# Side-chain swaps in a minibinder against a bacterial hexapeptide-repeat transferase

The target is a bacterial transferase of the hexapeptide-repeat family, possibly a single domain of a larger protein.

Target sequence: MISPPLNGACVGSVKIGRNVFINCNLLAMARGGITIEDNAMIAANVQLISNNHDPYDLCTLTCKPVLIREYAWVGAGATILPGVCIGRHAIVGAGSVVTKDVPDYAVAVGNPAKVIKMFDKEKFQED

The starting design is a 64-residue minibinder: GPDDPNATYRVRVRARRPSPDNQINLTFVDLSLKAARELAATMRRSARRRGQDVVVTITQEPPQ

Predicted structure:
């Protein structure tokens, strides 16, 4: 039983800021790097995924960082895919699969997640 | 071994005595040994600050 060697030799890291809340059952696949900035909230059963296999060469890992910006709120059961940035004060709806960046102050929901609303940033007091 | 640049490590953070008030169960995979140690230290400090009774473990993952 010999598995092929892995290419794309990232060995990952996780950086977690101050006052981050992480609920139960987080899975973080950190090979491409995961950063969760100050005051972010991660609800239950979230998956943060910073790597995948190249579909044209299963021996090769593709690694792209996941960034959860300050005050972002990632809803329960959401999955964040490699290379995605969740913007400041953004909300990812529960159960969403996020394949592209979510802008600051946006609400994104669905699979694949789409932005459905933008908050008025002048109403936030905690920047 | 621990000097293998491709070796990866898993950090688990679990409630020592799970209860309705403490159901922490966090899993971080694919970490370097340095990153796993730093993360484990961060998780232990955060748990102490919050009064949470957790067990933080680092384990080496099998080769992929």
């Amino acid at each position: 039983m010999i598995s092929p060697p892995l290419n794309g030799a990232c060995v990952g890291s996780v950086k977690i800021g101050r006052n981050v809340f992480i609920n139960c059952n987080l899975l973080a696949m950190a090979r491409g790097g995961i950063t969760i900035e100050d005051n972010a909230m991660i609800a239950a059963n979230v998956q943060l995924i910073s790597n995948n296999h190249d579909p044209y060469d299963l021996c090769t890992l593709t690694c792209k960082p996941v960034l959860i910006r300050e005050y972002a709120w990632v809803g329960a059961g959401a999955t964040i895919l490699p290379g995605v940035c969740i913007g400041r004060h953004a909300i990812v709806g529960a159960g969403s699969v996020v394949t592209k960046d979510v802008p600051d102050y946006a609400v994104a929901v669905g699979n694949p997640a789409k932005v459905i609303k933008m908050f008025d940033k002048e109403k936030f007091q905690e920047d | 071994g621990p000097d293998d640049p491709n070796a990866t490590y898993r950090v688990r953070v679990r409630a020592r005595r799970p209860s309705p008030d403490n159901q922490i169960n966090l899993t971080f995979v694919d970490l370097s040994l340095k990153a796993a140690r730093e993360l484990a230290a961060t998780m232990r400090r955060s748990a102490r600050r919050r009064g949470q009774d957790v067990v933080v473990t680092i384990t080496q993952e099998p080769p992929q």

The site comprises the target strand L26–M29, its flanking loops and the neighboring stretch G12–I16. The binder's second strand pairs with the target strand through backbone hydrogen bonds, while its first helix lies over target S13 and V14.

All structures and effects described here come from computed predictions, not measurements. Each variant is compared with its parent, the best design up to that point.

## 1. A35G

After A35G, the binder likely binds tighter. Binder A35, in the first helix, rests against target S13, whereas glycine only grazes G12 and S13. Nearby, binder S32 gains a hydrogen bond to the backbone of target G12. Removing the methyl group may let the helix and its preceding loop settle closer to the target. This variant becomes the parent.

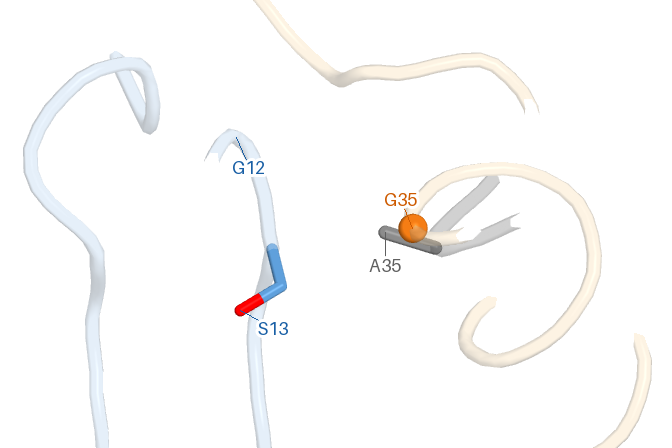
Binder swap A35G beside target G12 and S13, with the old side chain in gray, the new residue in orange and target residues in blue. Dashes in these pictures mark polar contacts in a single prediction; the discussion ignores those that don't recur across predictions.

## 2. L26A

The predicted affinity conferred by L26A far exceeds that of the parent. Leucine at this position in the binder's pairing strand contacts target I22; alanine meets target L26 instead. Binder I24 takes over the I22 contact, Q23 forms a backbone hydrogen bond with target C24, and T8 reaches target L6.

Binder N25 gives up a hydrogen bond to target N25, and binder V29 and L31 lose contact with target L27 and G12, respectively. The leucine is plausibly too bulky for this end of the strand to seat well. The parent now carries A35G+L26A.

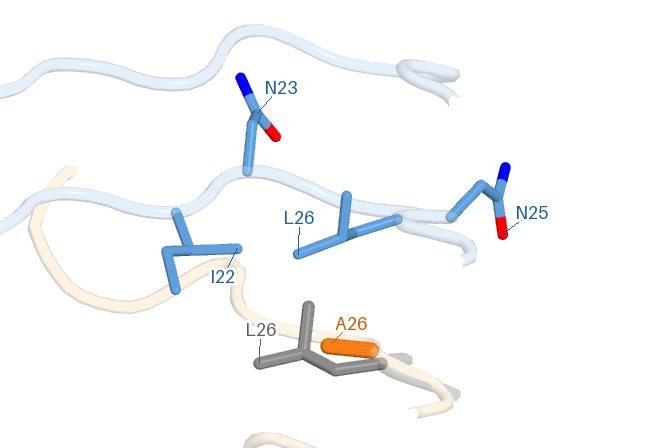
Binder swap L26A with target I22, N23, N25 and L26.

## 3. L31E

With L31E, affinity for the target will probably fall sharply. Binder L31, in the loop after the strand, lies against target S13 and A30. Glutamate only brushes A30 and R31, and the binder shifts. Binder D30 gains hydrogen bonds to target R31 and N51, but F28 loses target I16 and L26, and T8 loses target L6. The leucine appears to be a nonpolar anchor that a carboxylate cannot replace, even near an arginine. The parent is retained.

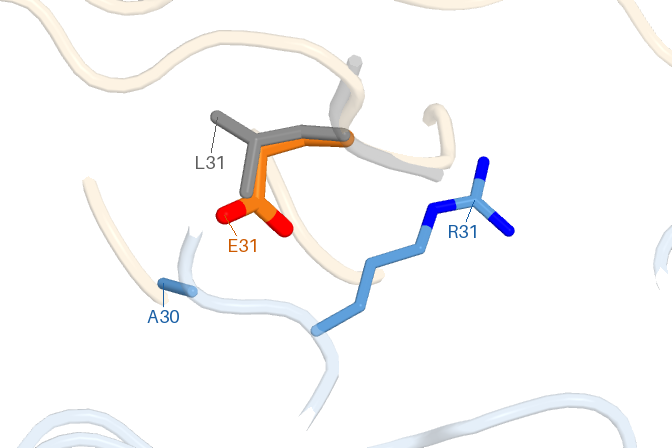
Binder swap L31E near target A30 and R31, with the old binder superimposed on the new pose.

## 4. Q23S

The Q23S variant is predicted to keep its affinity. In the binder loop leading into the strand, serine reproduces glutamine's hydrogen bond to target N23 and its backbone bond with C24. A shorter polar side chain seems to serve equally well, and the swap is not carried forward.

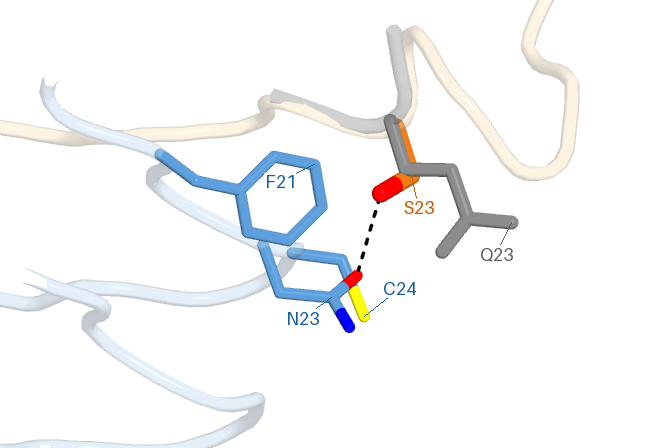
Binder swap Q23S with target F21, N23 and C24.

## 5. Q64P

Q64P likely leaves binding on par with the parent. The binder's C-terminal glutamine only skims target S3, and proline makes similarly faint contact with M1 and S3. This chain end probably contributes little, and Q64 stays.

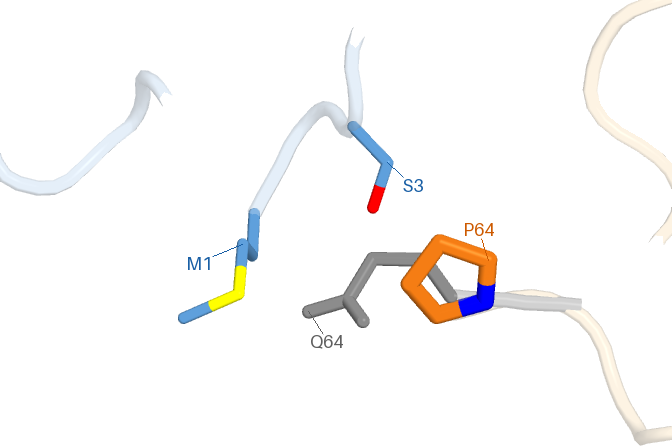
Binder swap Q64P near target M1 and S3.

## 6. D30E

For D30E, the prediction shows no real departure from the parent. Binder D30, just past the strand, lies against target R31 and forms a salt bridge with it. Glutamate preserves both interactions despite its extra methylene, while binder L31 adds contact with target G12. The flexible arginine can presumably accommodate either length. The parent is unchanged.

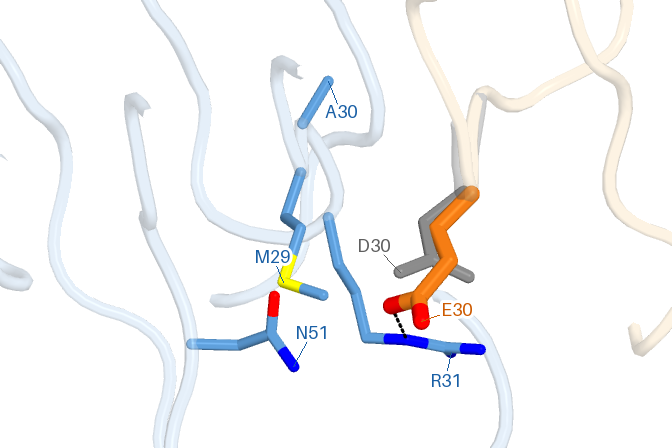
Binder swap D30E with target M29, A30, R31 and N51.

## 7. S32T

After S32T, the binder likely binds as before. Like serine, threonine in this binder loop bonds to the backbone of target G12 through both main chain and side chain. It also rests against G12, as binder L31 now does. The retained hydroxyl may explain the tolerance, but the added contact brings no clear benefit, and S32 stays.

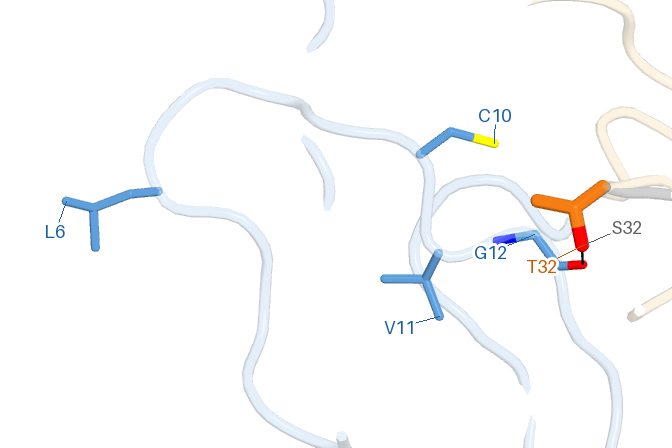
Binder swap S32T with target L6, C10, V11 and G12.

## 8. I24Q

The affinity expected from I24Q trails far behind that of the parent. Binder I24, just ahead of the strand, makes hydrophobic contact with target I22. Glutamine replaces this with a hydrogen bond to the I22 backbone. Binder Q23 and N25 lose their contacts with target C24, and T8 loses target L6, although binder N25 regains its bond to target N25.

Nonpolar packing here seems to hold the whole loop in place, which the new hydrogen bonds do not achieve. The swap is dropped.

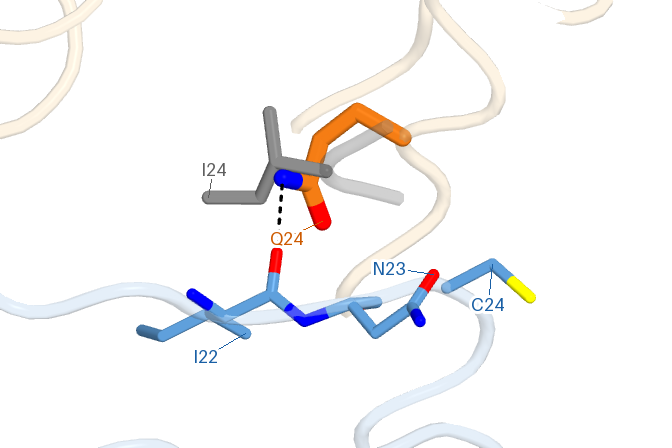
Binder swap I24Q with target I22, N23 and C24.

## 9. P5L

With P5L, affinity will probably stay put. Proline in the binder's N-terminal loop grazes target L6, whereas leucine settles against target P5. Binder R49 also ceases to lie close to the like-charged target R18. Both changes look helpful chemically, yet they yield no clear predicted gain, so the parent stands.

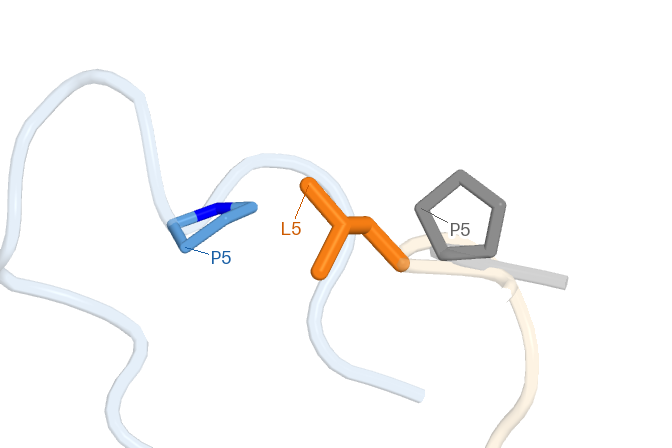
Binder swap P5L beside target P5.

## 10. A26S

The A26S variant is predicted to lose affinity. Serine keeps binder A26's contact with target L26, but brings a hydroxyl to that nonpolar side chain. Binder Q23 loses its backbone bond with target C24, while binder N25 and L31 regain contacts with target N25 and G12.

Alanine outperforms both leucine and serine, which suggests that this position needs to be nonpolar as well as small. A26 is kept.

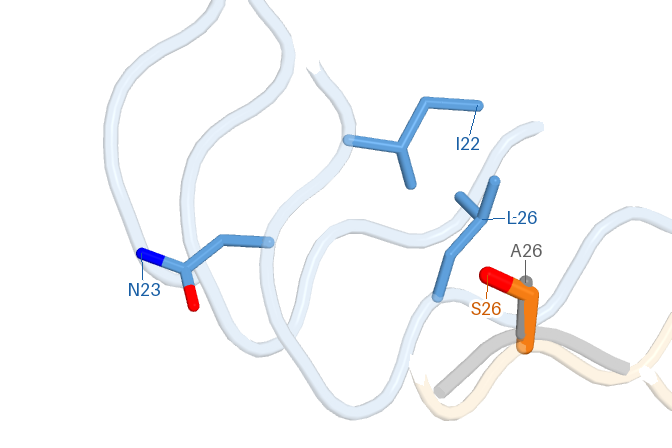
Binder swap A26S with target I22, N23 and L26.

## 11. D30W

D30W likely leaves the binder level with the parent. Tryptophan gives up the aspartate's salt bridge to target R31 and spreads across M29, R31 and N51. Binder L31 trades target S13 for G12. Broad aromatic contact may offset the lost charge pair, or the salt bridge may be worth little. In either case a negative charge appears optional, and the parent keeps D30.

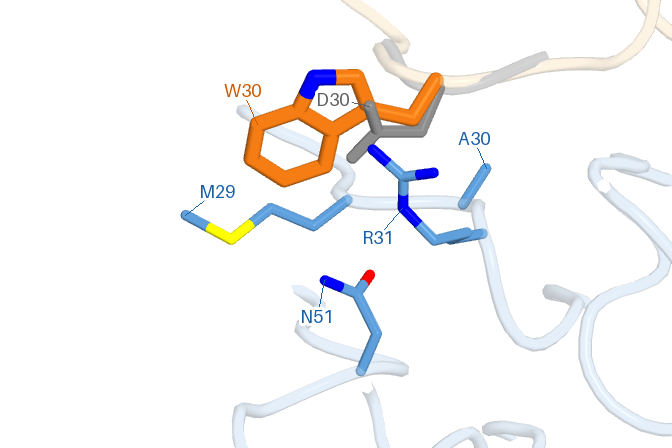
Binder swap D30W with target M29, A30, R31 and N51.

## 12. Q23V

The prediction for Q23V is essentially no change. Valine lies against target N23, without glutamine's hydrogen bond to that residue or its backbone bond with C24. Since serine and valine are both tolerated, binder position 23 seems not to depend on these bonds. Their loss at C24 is therefore unlikely to explain I24Q or A26S by itself. The parent remains.

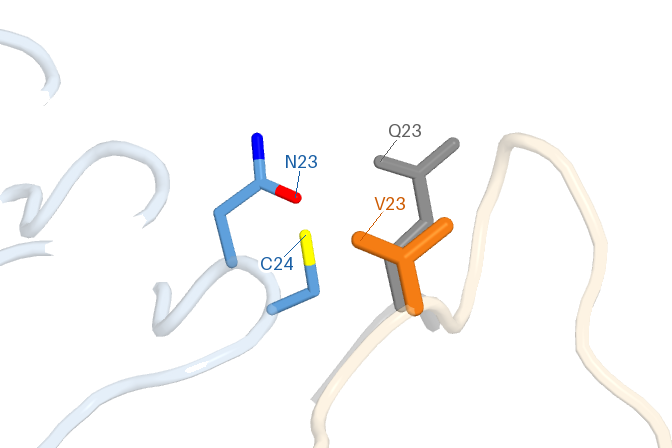
Binder swap Q23V with target N23 and C24.

## 13. P20F

After P20F, the binder is expected to bind about as tightly as before. Neither proline nor phenylalanine at this binder loop position makes lasting contact with the target, so the aromatic ring has no apparent partner. Binder L31 picks up target G12, as it does in variants with differing outcomes. The swap is set aside.

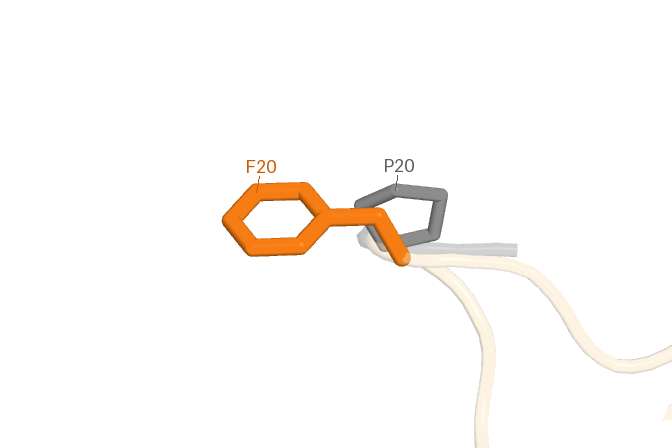
Binder swap P20F, with no target residue close enough to be drawn.

## 14. P5V

The computed affinity with P5V roughly equals that of the parent. Valine lacks even the faint contact that binder P5 makes with target L6, while binder Q23 gains contact with target N23. Together with P5L, this suggests that position 5 is peripheral. The proline stays.

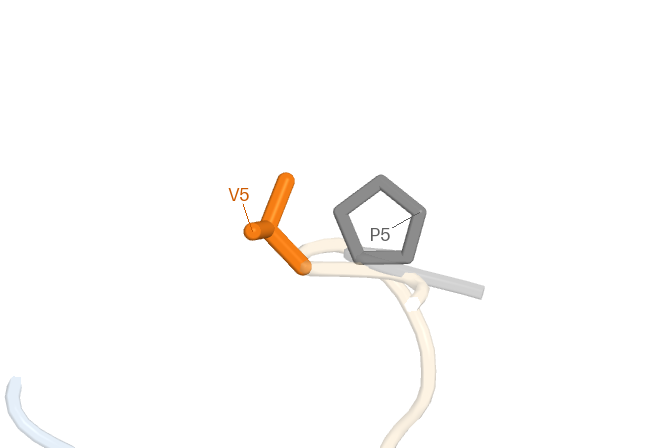
Binder swap P5V, with no target residue near enough to be shown.

## 15. N25T

With N25T, affinity will probably hold steady. Binder N25, in the pairing strand, rests against target C24 and forms backbone bonds with target N25 and L26. Threonine keeps that pairing, extends it to target N23 and adds a side-chain bond to the backbone of target N25. The C24 contact disappears, as does binder Q23's bond to it. These exchanges seem to balance, and the parent is retained.

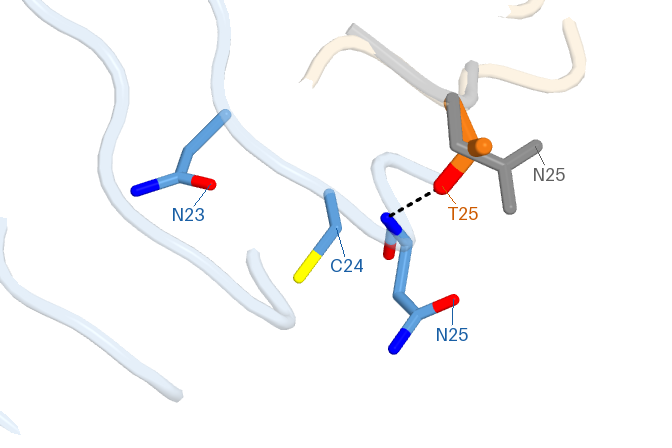
Binder swap N25T with target N23, C24 and N25.

## 16. T27P

The T27P variant is predicted to lose a great deal of affinity. Binder T27, in the middle of the strand, contacts target L27 and forms backbone bonds with target L26 and A28. Proline keeps the L27 and A28 interactions but loses the bond to L26.

Proline has no amide hydrogen to donate and fits poorly within a strand, so it probably disrupts the central pairing. New contacts from binder L31, M43 and R50 to target G12, I16 and N19, respectively, do not compensate. T27 is kept.

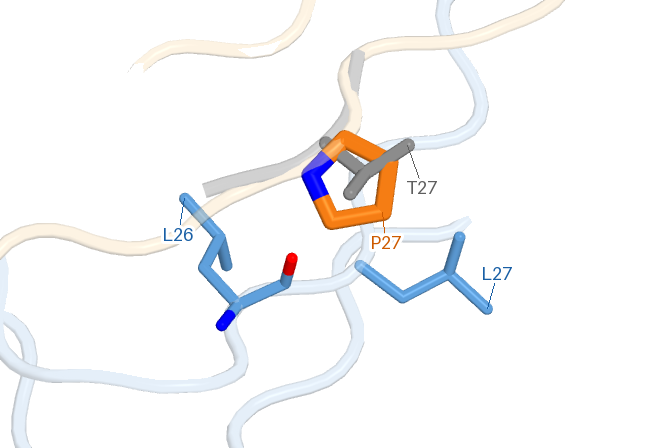
Binder swap T27P with target L26 and L27.

## 17. L39K

L39K likely makes binding far looser than in the parent. Binder L39 extends from the first helix onto target V14 and I16. With lysine, the complex cannot be modelled reliably, so the new contacts are unknown. A reasonable inference is that this hydrophobic patch, which binder F28 shares, cannot accommodate a charge. The swap is dropped.

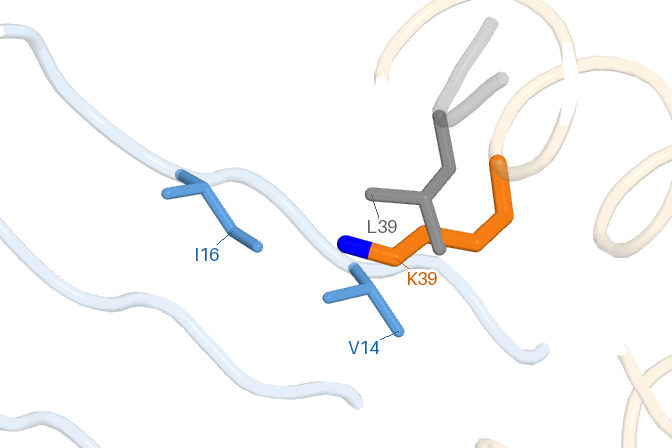
Binder swap L39K with target V14 and I16.

## What the target asks of a binder

The best design is A35G+L26A, which has a confidently modelled interface and is predicted to bind far more tightly than the start.

Final sequence: GPDDPNATYRVRVRARRPSPDNQINATFVDLSLKGARELAATMRRSARRRGQDVVVTITQEPPQ

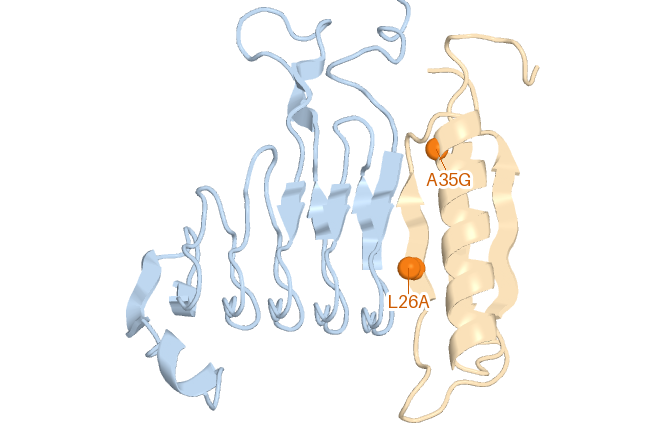
The whole final complex, with the target in pale blue, the binder in pale orange and the side chains that differ from the start as orange spheres.

The predictions favor unbroken backbone pairing between binder residues 25–29 and target N25–A30, with hydrophobic side chains around it. Binder I24 covers target I22, L31 covers S13 and A30, and L39 covers V14 and I16. Binder F28 also meets V14 and I16, along with target L26 and A28, although its role is untested by any swap.

Elsewhere, small residues are favored: alanine at binder position 26, facing target L26, and glycine at 35, next to target G12 and S13. Serine or threonine at binder position 32 supplies a hydroxyl to the G12 backbone. Binder positions 5, 20, 23, 25, 30 and 64 accept the swaps tried without clear gain.

The predictions disfavor proline at binder position 27, a bulky or polar side chain at 26, and polar or charged replacements at 24, 31 and 39, even when these bring new hydrogen bonds.